# Editing a minibinder against a RelE/ParE family toxin

The target is a type II toxin-antitoxin system RelE/ParE family toxin from Pseudomonadota.

Target sequence: MSRVQARLRPAAREDVLSEVRYYRREAGVVVAQRLRDVIQAALEQLEQQPSIGSPNLGATLQVQGLRTWRLDGFPLSIWYFPRGDHLDVVRLVGHRQDAYAVQLLLESDP

Starting binder sequence: SKKLLKKIIKKLESDDKSISANGLIAAADSGDKKLQKIVLKALKIVAKKKGSKRLKKVAKAFKALIENPSDEIKDKLWLAQYASN

Co-folded model of the target and the binder:
């Protein structure tokens, strides 16, 4: 009752669909289902404890409040803002993507 | 059955996350068309009663899944739970 609810922005929803499609194509249905399960578990943890994600990238990019949380077993991180009344999930980002790609997305994200 | 419909509506009214996306996917995979109709009806009733955009998206995705099963529609159903109300 006291935990916040995750809300995925359109870009984050598309990131998730894109990564699940990629892993389904490249590694098969079982791995794609595991990715979905790992994302769900991460979101549930962040809903209970919104401040556990790293603030380091936000500090580097001078984006106040941005936090990141690495998925277990995949080279992907959830990028989000704790908003008090909800968890604002902005992207799911591969670890090979650099800070410039993130900055571009945050500036263009509706 | 009328009893099962009432039970599902009651659970959704108290907590719309009480029926998980994995539970909905299992219902779609079951091949039990009576169960599927009951679940869809319950989702639509509660979505309308609560004015829940999230439950509307869940109901739409569940309908799509039972009509045209695919892994991509399962992913979209799962994501619908994170839509804004």
């Amino acid at each position: 009752m006291s935990r916040v609810q995750a809300r995925l922005r359109p870009a984050a929803r598309e990131d998730v669909l894109s990564e699940v499609r990629y892993y389904r194509r490249e590694a098969g249905v079982v791995v794609a289902q595991r990715l979905r399960d790992v994302i769900q578990a991460a979101l549930e943890q962040l809903e209970q404890q919104p401040s556990i994600g790293s603030p380091n990238l936000g500090a580097t990019l001078q984006v106040q409040g941005l936090r990141t949380w690495r998925l277990d077993g995949f080279p992907l991180s959830i990028w989000y803002f704790p908003r008090g009344d909800h968890l604002d999930v902005v992207r799911l980002v591969g670890h090979r993507q650099d800070a410039y790609a993130v900055q571009l997305l945050l500036e263009s994200d509706p | 059955s009328k009893k099962l419909l009432k039970k599902i509506i009651k659970k959704l009214e108290s907590d719309d996350k009480s029926i998980s996306a994995n539970g909905l996917i299992a219902a779609a995979d079951s091949g039990d068309k009576k169960l599927q109709k009951i679940v869809l009806k319950a989702l639509k009733i509660v979505a309308k009663k609560k004015g829940s955009k999230r439950l509307k998206k869940v109901a739409k995705a569940f309908k799509a899944l039972i009509e045209n099963p695919s892994d991509e529609i399962k992913d979209k159903l799962w994501l619908a739970q994170y839509a804004s109300n």

All structures and binding outcomes here are computed predictions, not measurements.

## Design 1

Does the binder edit Lys17Tyr make the association with the target less stable?

Prediction: No, stability is about the same, and the starting binder remains the parent. Lys17, in binder helix 2, forms a salt bridge with target Glu47 but lies near the positive Arg3. Tyrosine instead rests against target Arg3 and Gln5 and hydrogen-bonds to Gln5, gains that may just offset the lost bridge.

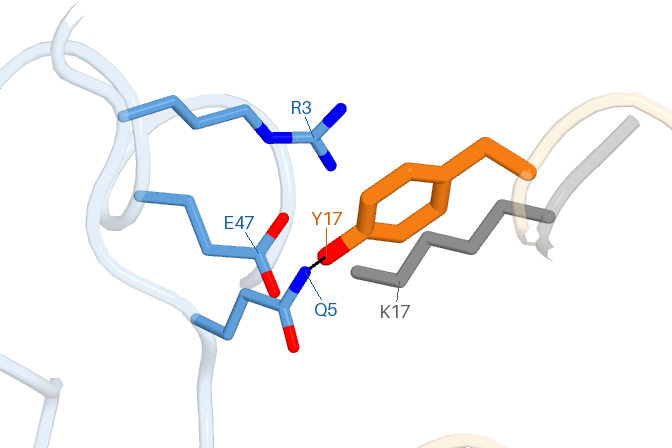
Lys17Tyr, with the old side chain in gray, the new in orange, and target Arg3, Gln5 and Glu47 in blue. Each close-up shows one of several predicted models, with close polar atoms joined by dashes; the description keeps to bonds found in a majority of the models.

## Design 2

Does Glu72Asn strengthen binding to the target?

Prediction: No, binding gets much weaker, so the parent stays. Glu72, in binder helix 5, forms a salt bridge with target Arg21. With the shorter, neutral asparagine, the binder cannot be placed reliably, suggesting that this charge pair helps anchor it.

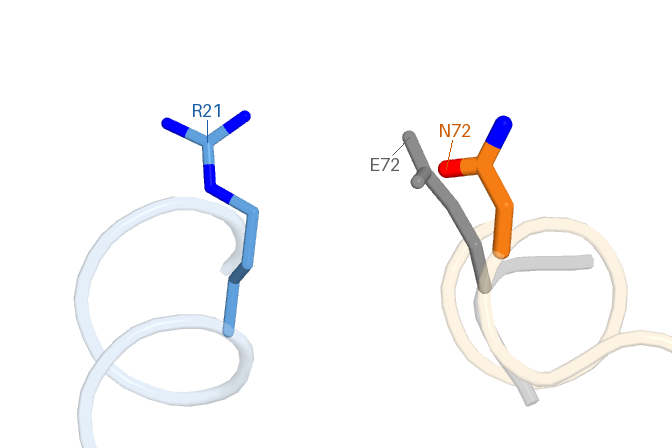
Glu72Asn beside target Arg21.

## Design 3

I'm deciding whether to order Arg54Asn with Asp71Glu. Does it bind better or worse than the parent?

Prediction: Worse; binding drops, and neither edit is kept. Binder position 54, in helix 4, has no consistent target contact before or after. In helix 5, Glu71 still lies against target Arg24 but lacks aspartate's salt bridge, and binder Lys17 loses its bridge to target Glu47. The longer acid may fit poorly, though neither edit is tested alone.

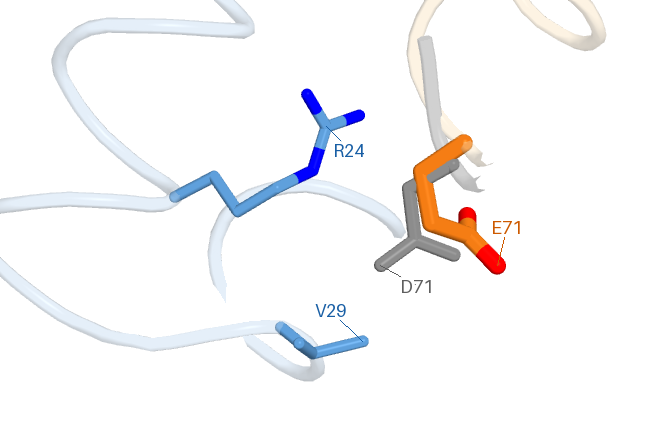
Asp71Glu with target Arg24 and Val29.

## Design 4

After Lys74Leu and Tyr82Leu, does the binder bind more or less avidly?

Prediction: Less avidly, it seems, and the parent stands. Both edits are in helix 5, where position 74 only grazes target Arg36 either way. Tyr82 packs against target Ala6, Leu8 and Leu43 and shares a backbone hydrogen bond with Leu8. Leucine meets Gln40 and Leu43, the backbone bond passes to binder Ser84, and binder Trp78 stops packing against target Gln40. This rearrangement may explain the loss, but Lys74Leu could contribute.

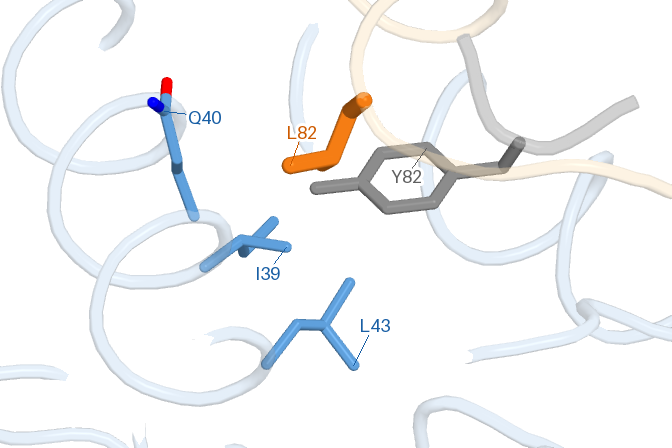
Tyr82Leu with target Ile39, Gln40 and Leu43, the old binder overlaid on the new pose.

## Design 5

Is Lys17His with Leu79Ile likely to gain or lose affinity?

Prediction: Likely to gain affinity, and this design becomes the parent. His17 touches and hydrogen-bonds to target Gln5, giving up lysine's bridge to Glu47 and its like-charge approach to Arg3. In helix 5, Ile79 keeps leucine's contacts with target Val16 and Leu17 and adds Leu8 and Arg13. Branching nearer the backbone may suit this largely nonpolar patch, though either edit could supply the gain.

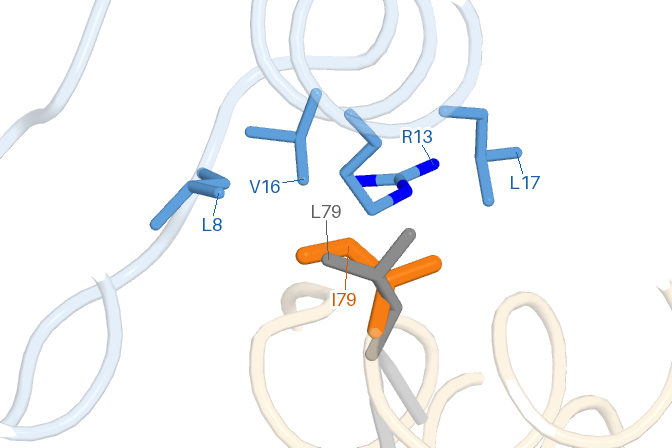
Leu79Ile with target Leu8, Arg13, Val16 and Leu17.

## Design 6

Would ordering Asp75Ala with Gln81Glu give me a better binder than I have now?

Prediction: No, a far worse binder, so both edits are dropped. In the parent's helix 5, Asp75 forms salt bridges with target Arg24 and Arg36, while Gln81 only brushes target Gln40. No dependable bound arrangement emerges for the variant. Alanine's inability to make those bridges is a plausible cause, though the edits are not separated.

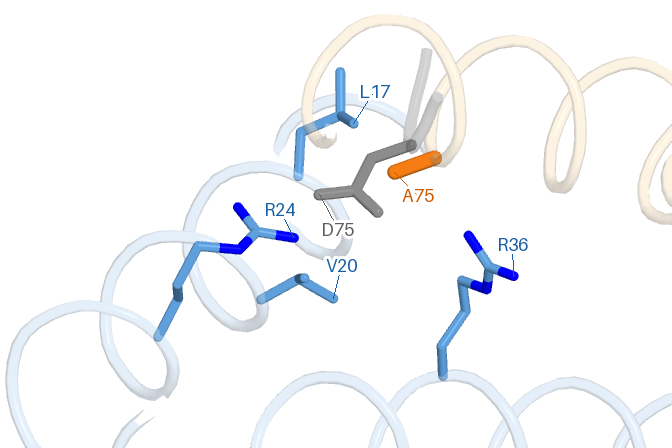
Asp75Ala overlaid on the parent's pose, with target Leu17, Val20, Arg24 and Arg36.

## Design 7

Does Asn22Phe make the association less stable?

Prediction: Yes, far less stable, and the parent is retained. Asn22, in binder helix 2, makes only glancing contact with target Arg36 and Gln40, and the variant's placement is uncertain. Such light contacts do not explain the loss; perhaps there is no room for a phenyl ring.

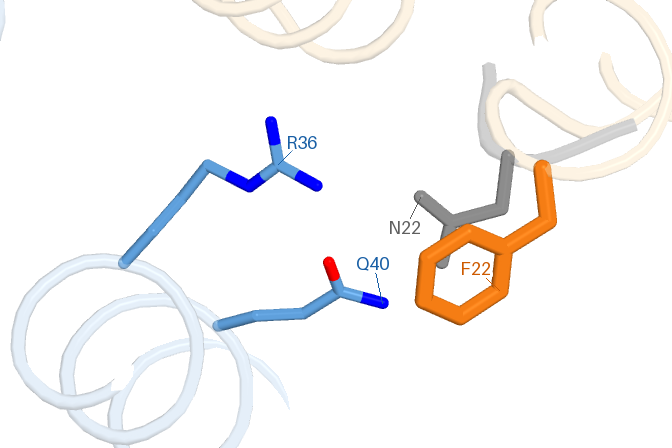
Asn22Phe overlaid on the parent's pose, with target Arg36 and Gln40.

## Design 8

Does Ile79Trp strengthen binding?

Prediction: No, binding gets much weaker, and Ile79 stays. Isoleucine nestles among target Leu8, Arg13, Val16 and Leu17, whereas tryptophan yields no trustworthy complex. Its indole is probably too large for a site that accepts leucine and isoleucine.

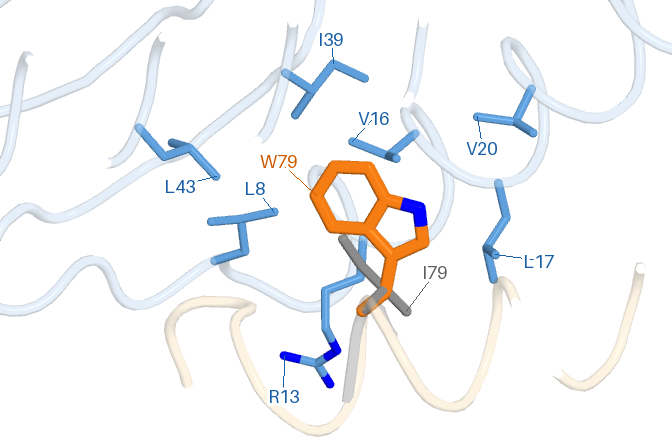
Ile79Trp overlaid on the parent's pose, with target Leu8, Arg13, Val16, Leu17, Val20, Ile39 and Leu43.

## Design 9

I'm considering ordering Asp75Asn. Does it bind better or worse than the parent?

Prediction: Worse; binding drops sharply, and Asp75 stays. The variant cannot be positioned with confidence. Asparagine is about the size of aspartate but lacks the charge that pairs with target Arg24 and Arg36, so the charge itself appears to matter.

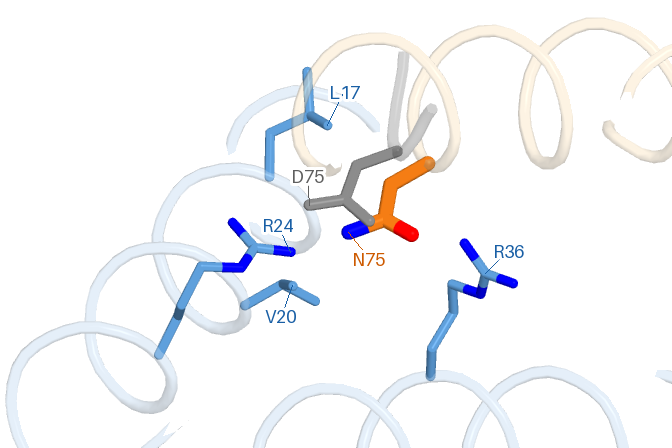
Asp75Asn overlaid on the parent's pose, with target Leu17, Val20, Arg24 and Arg36.

## Design 10

After Asp75Ala and Tyr82Thr, does the binder bind more or less avidly?

Prediction: Far less avidly, it seems, and neither edit is kept. How this variant sits is unresolved. Alanine removes the acid facing target Arg24 and Arg36, and threonine removes the ring beside target Ala6, Leu8 and Leu43. Given Asp75Asn, the lost charge could suffice, leaving threonine's effect unknown.

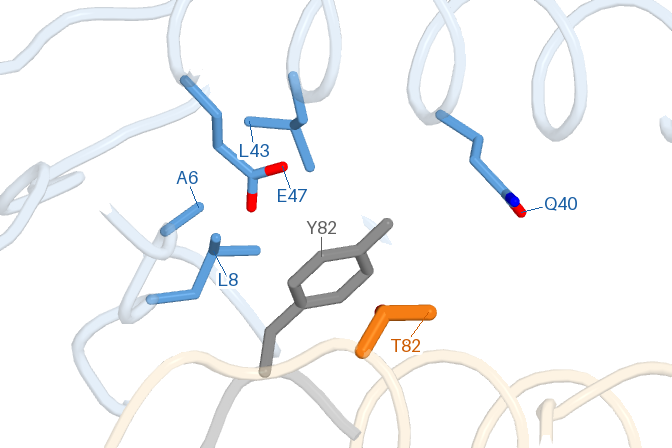
Tyr82Thr overlaid on the parent's pose, with target Ala6, Leu8, Gln40, Leu43 and Glu47.

## Design 11

Is Lys76Leu likely to gain or lose affinity?

Prediction: Likely to lose affinity, so Lys76 stays. Both side chains lean on target Leu17 from helix 5, so the contacts do not explain the loss. Lysine may suit the spot by offering a nonpolar stem with a water-friendly tip.

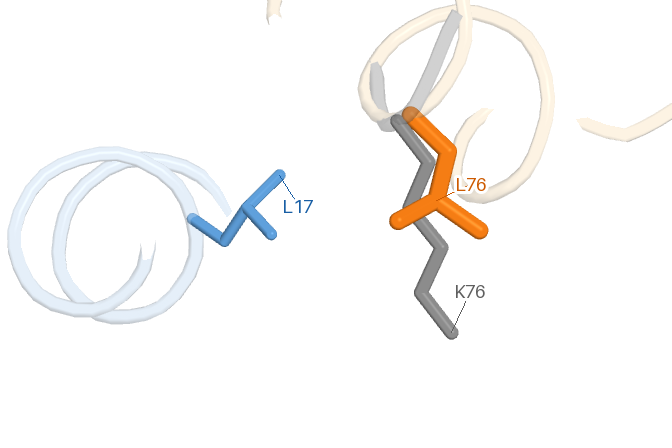
Lys76Leu beside target Leu17.

## Design 12

Would ordering Glu72Gln give me a better binder?

Prediction: No, a far worse binder, and the parent is unchanged. Glutamine preserves glutamate's length but cannot form its salt bridge with target Arg21, and no reliable complex results. This points to lost charge, rather than shortening, as the problem shared with Glu72Asn.

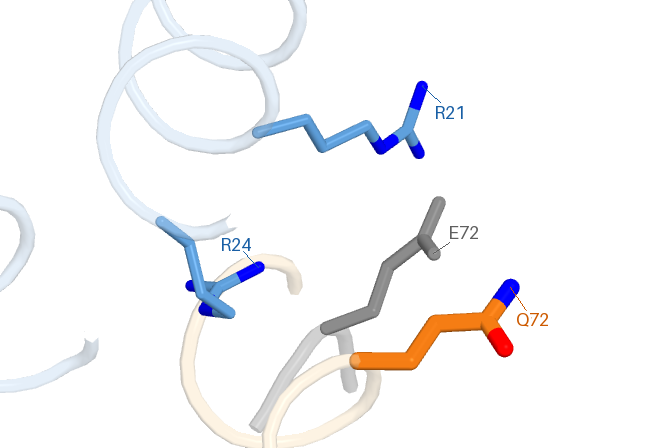
Glu72Gln with target Arg21 and Arg24.

## Design 13

Does Glu72His make the association less stable?

Prediction: Yes, much less stable, so Glu72 remains. The binder's position is again uncertain. Histidine can form hydrogen bonds but offers target Arg21 no negative charge, so polarity alone seems insufficient.

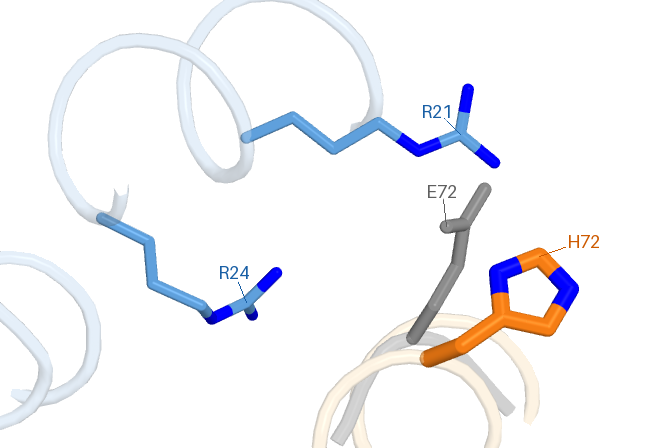
Glu72His with target Arg21 and Arg24.

## Design 14

Do Ile25Asp and Ile79Trp together strengthen binding?

Prediction: No, binding gets far weaker, and both are discarded. Ile25, in binder helix 2, just skims target Arg36. An acid there might attract that arginine, but the variant finds no convincing fit. Ile79Trp already causes a large predicted loss alone, so aspartate's own effect is unclear.

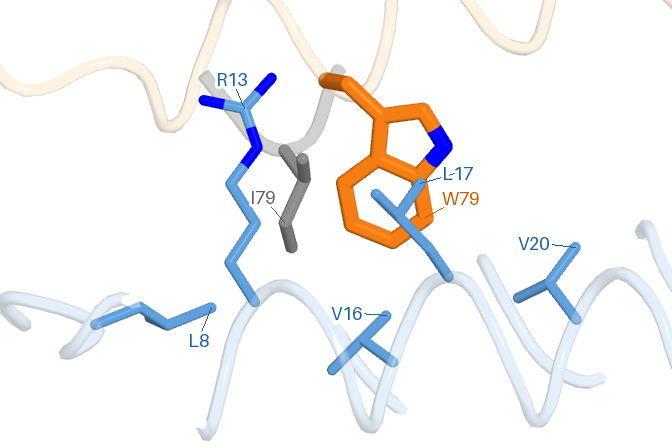
Ile79Trp with target Leu8, Arg13, Val16, Leu17 and Val20.

## Design 15

I'm deciding whether to order Tyr82Ile. Does it bind better or worse than the parent?

Prediction: Neither, it's about the same, and Tyr82 stays. Isoleucine rests against target Gln40, giving up Ala6, Leu8 and Leu43, and binder His17 loses hold of target Gln5. Binder Ser84 may compensate, as it now touches Gln5 and hydrogen-bonds to the backbone of target Ala6.

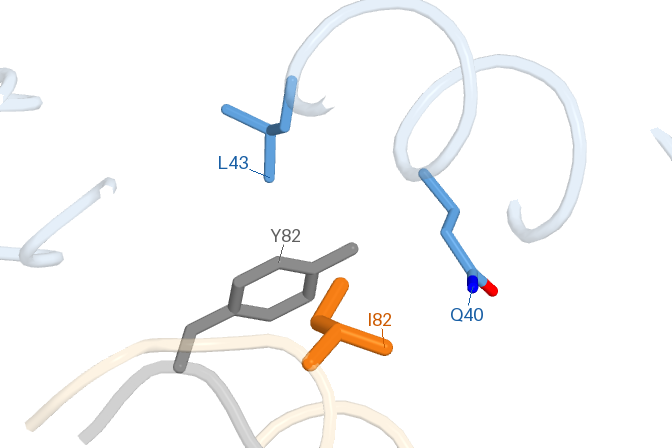
Tyr82Ile with target Gln40 and Leu43, the old binder overlaid on the new pose.

## Design 16

After Ser84Tyr, does the binder bind more or less avidly?

Prediction: More avidly, it seems, and this becomes the parent. Ser84, in the binder's terminal loop, hardly reaches target Arg7 and Arg13. Tyrosine lies against target Arg7, Leu8, Arg9 and His86 and hydrogen-bonds to His86 and Asp88. Its broad ring and polar tip probably engage a surface beyond serine's reach.

Elsewhere, binder Asp15 and Gln81 gain backbone hydrogen bonds to target Gln5 and Arg7, respectively. Binder His17 loses its hydrogen bond to Gln5, and binder Arg54 comes near the like-charged Arg7.

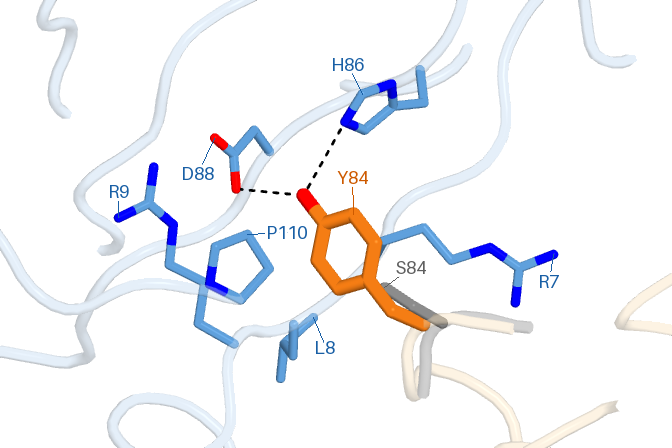
Ser84Tyr with target Arg7, Leu8, Arg9, His86, Asp88 and Pro110.

## Design 17

Is Asn85Lys likely to gain or lose affinity?

Prediction: Likely to lose affinity, so Asn85 stays. This terminal binder residue lightly touches target Arg7, while lysine makes no lasting contact. That small change explains little, though added positive charge may be unwelcome near the target's arginines.

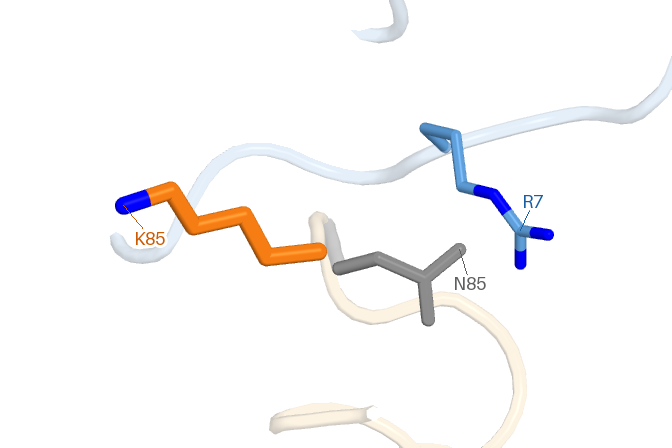
Asn85Lys beside target Arg7.

## What does this target want from a binder?

Design 16, carrying Lys17His, Leu79Ile and Ser84Tyr, is the best overall and is predicted to bind far better than the starting binder.

Final binder sequence: SKKLLKKIIKKLESDDHSISANGLIAAADSGDKKLQKIVLKALKIVAKKKGSKRLKKVAKAFKALIENPSDEIKDKLWIAQYAYN

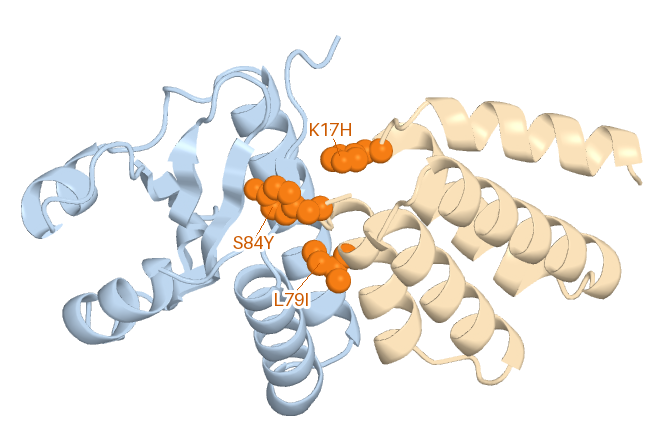
The final complex, with the target in pale blue, the binder in pale orange, and side chains that differ from the start as orange spheres.

The predictions favor an interface carried by binder helix 5 and the loop after it. They favor acids at binder positions 72 and 75, with glutamate facing target Arg21 and aspartate facing target Arg24 and Arg36. Even close neutral analogues fare far worse.

Beside these acids, they favor nonpolar packing of the appropriate size. Binder position 79 suits a medium aliphatic side chain, with isoleucine's gain seen only alongside His17. Binder Trp78 covers target Val16, Arg36 and Ile39 and hydrogen-bonds to Gln40, though no edit tests it. Binder Tyr82 covers target Ala6, Leu8 and Leu43, but isoleucine is tolerated with rearranged contacts. At binder position 84, tyrosine is favored over serine, reaching target His86 and Asp88.

The predictions argue against neutralizing binder positions 72 or 75, or introducing tryptophan at 79, phenylalanine at 22, leucine at 76 or lysine at 85.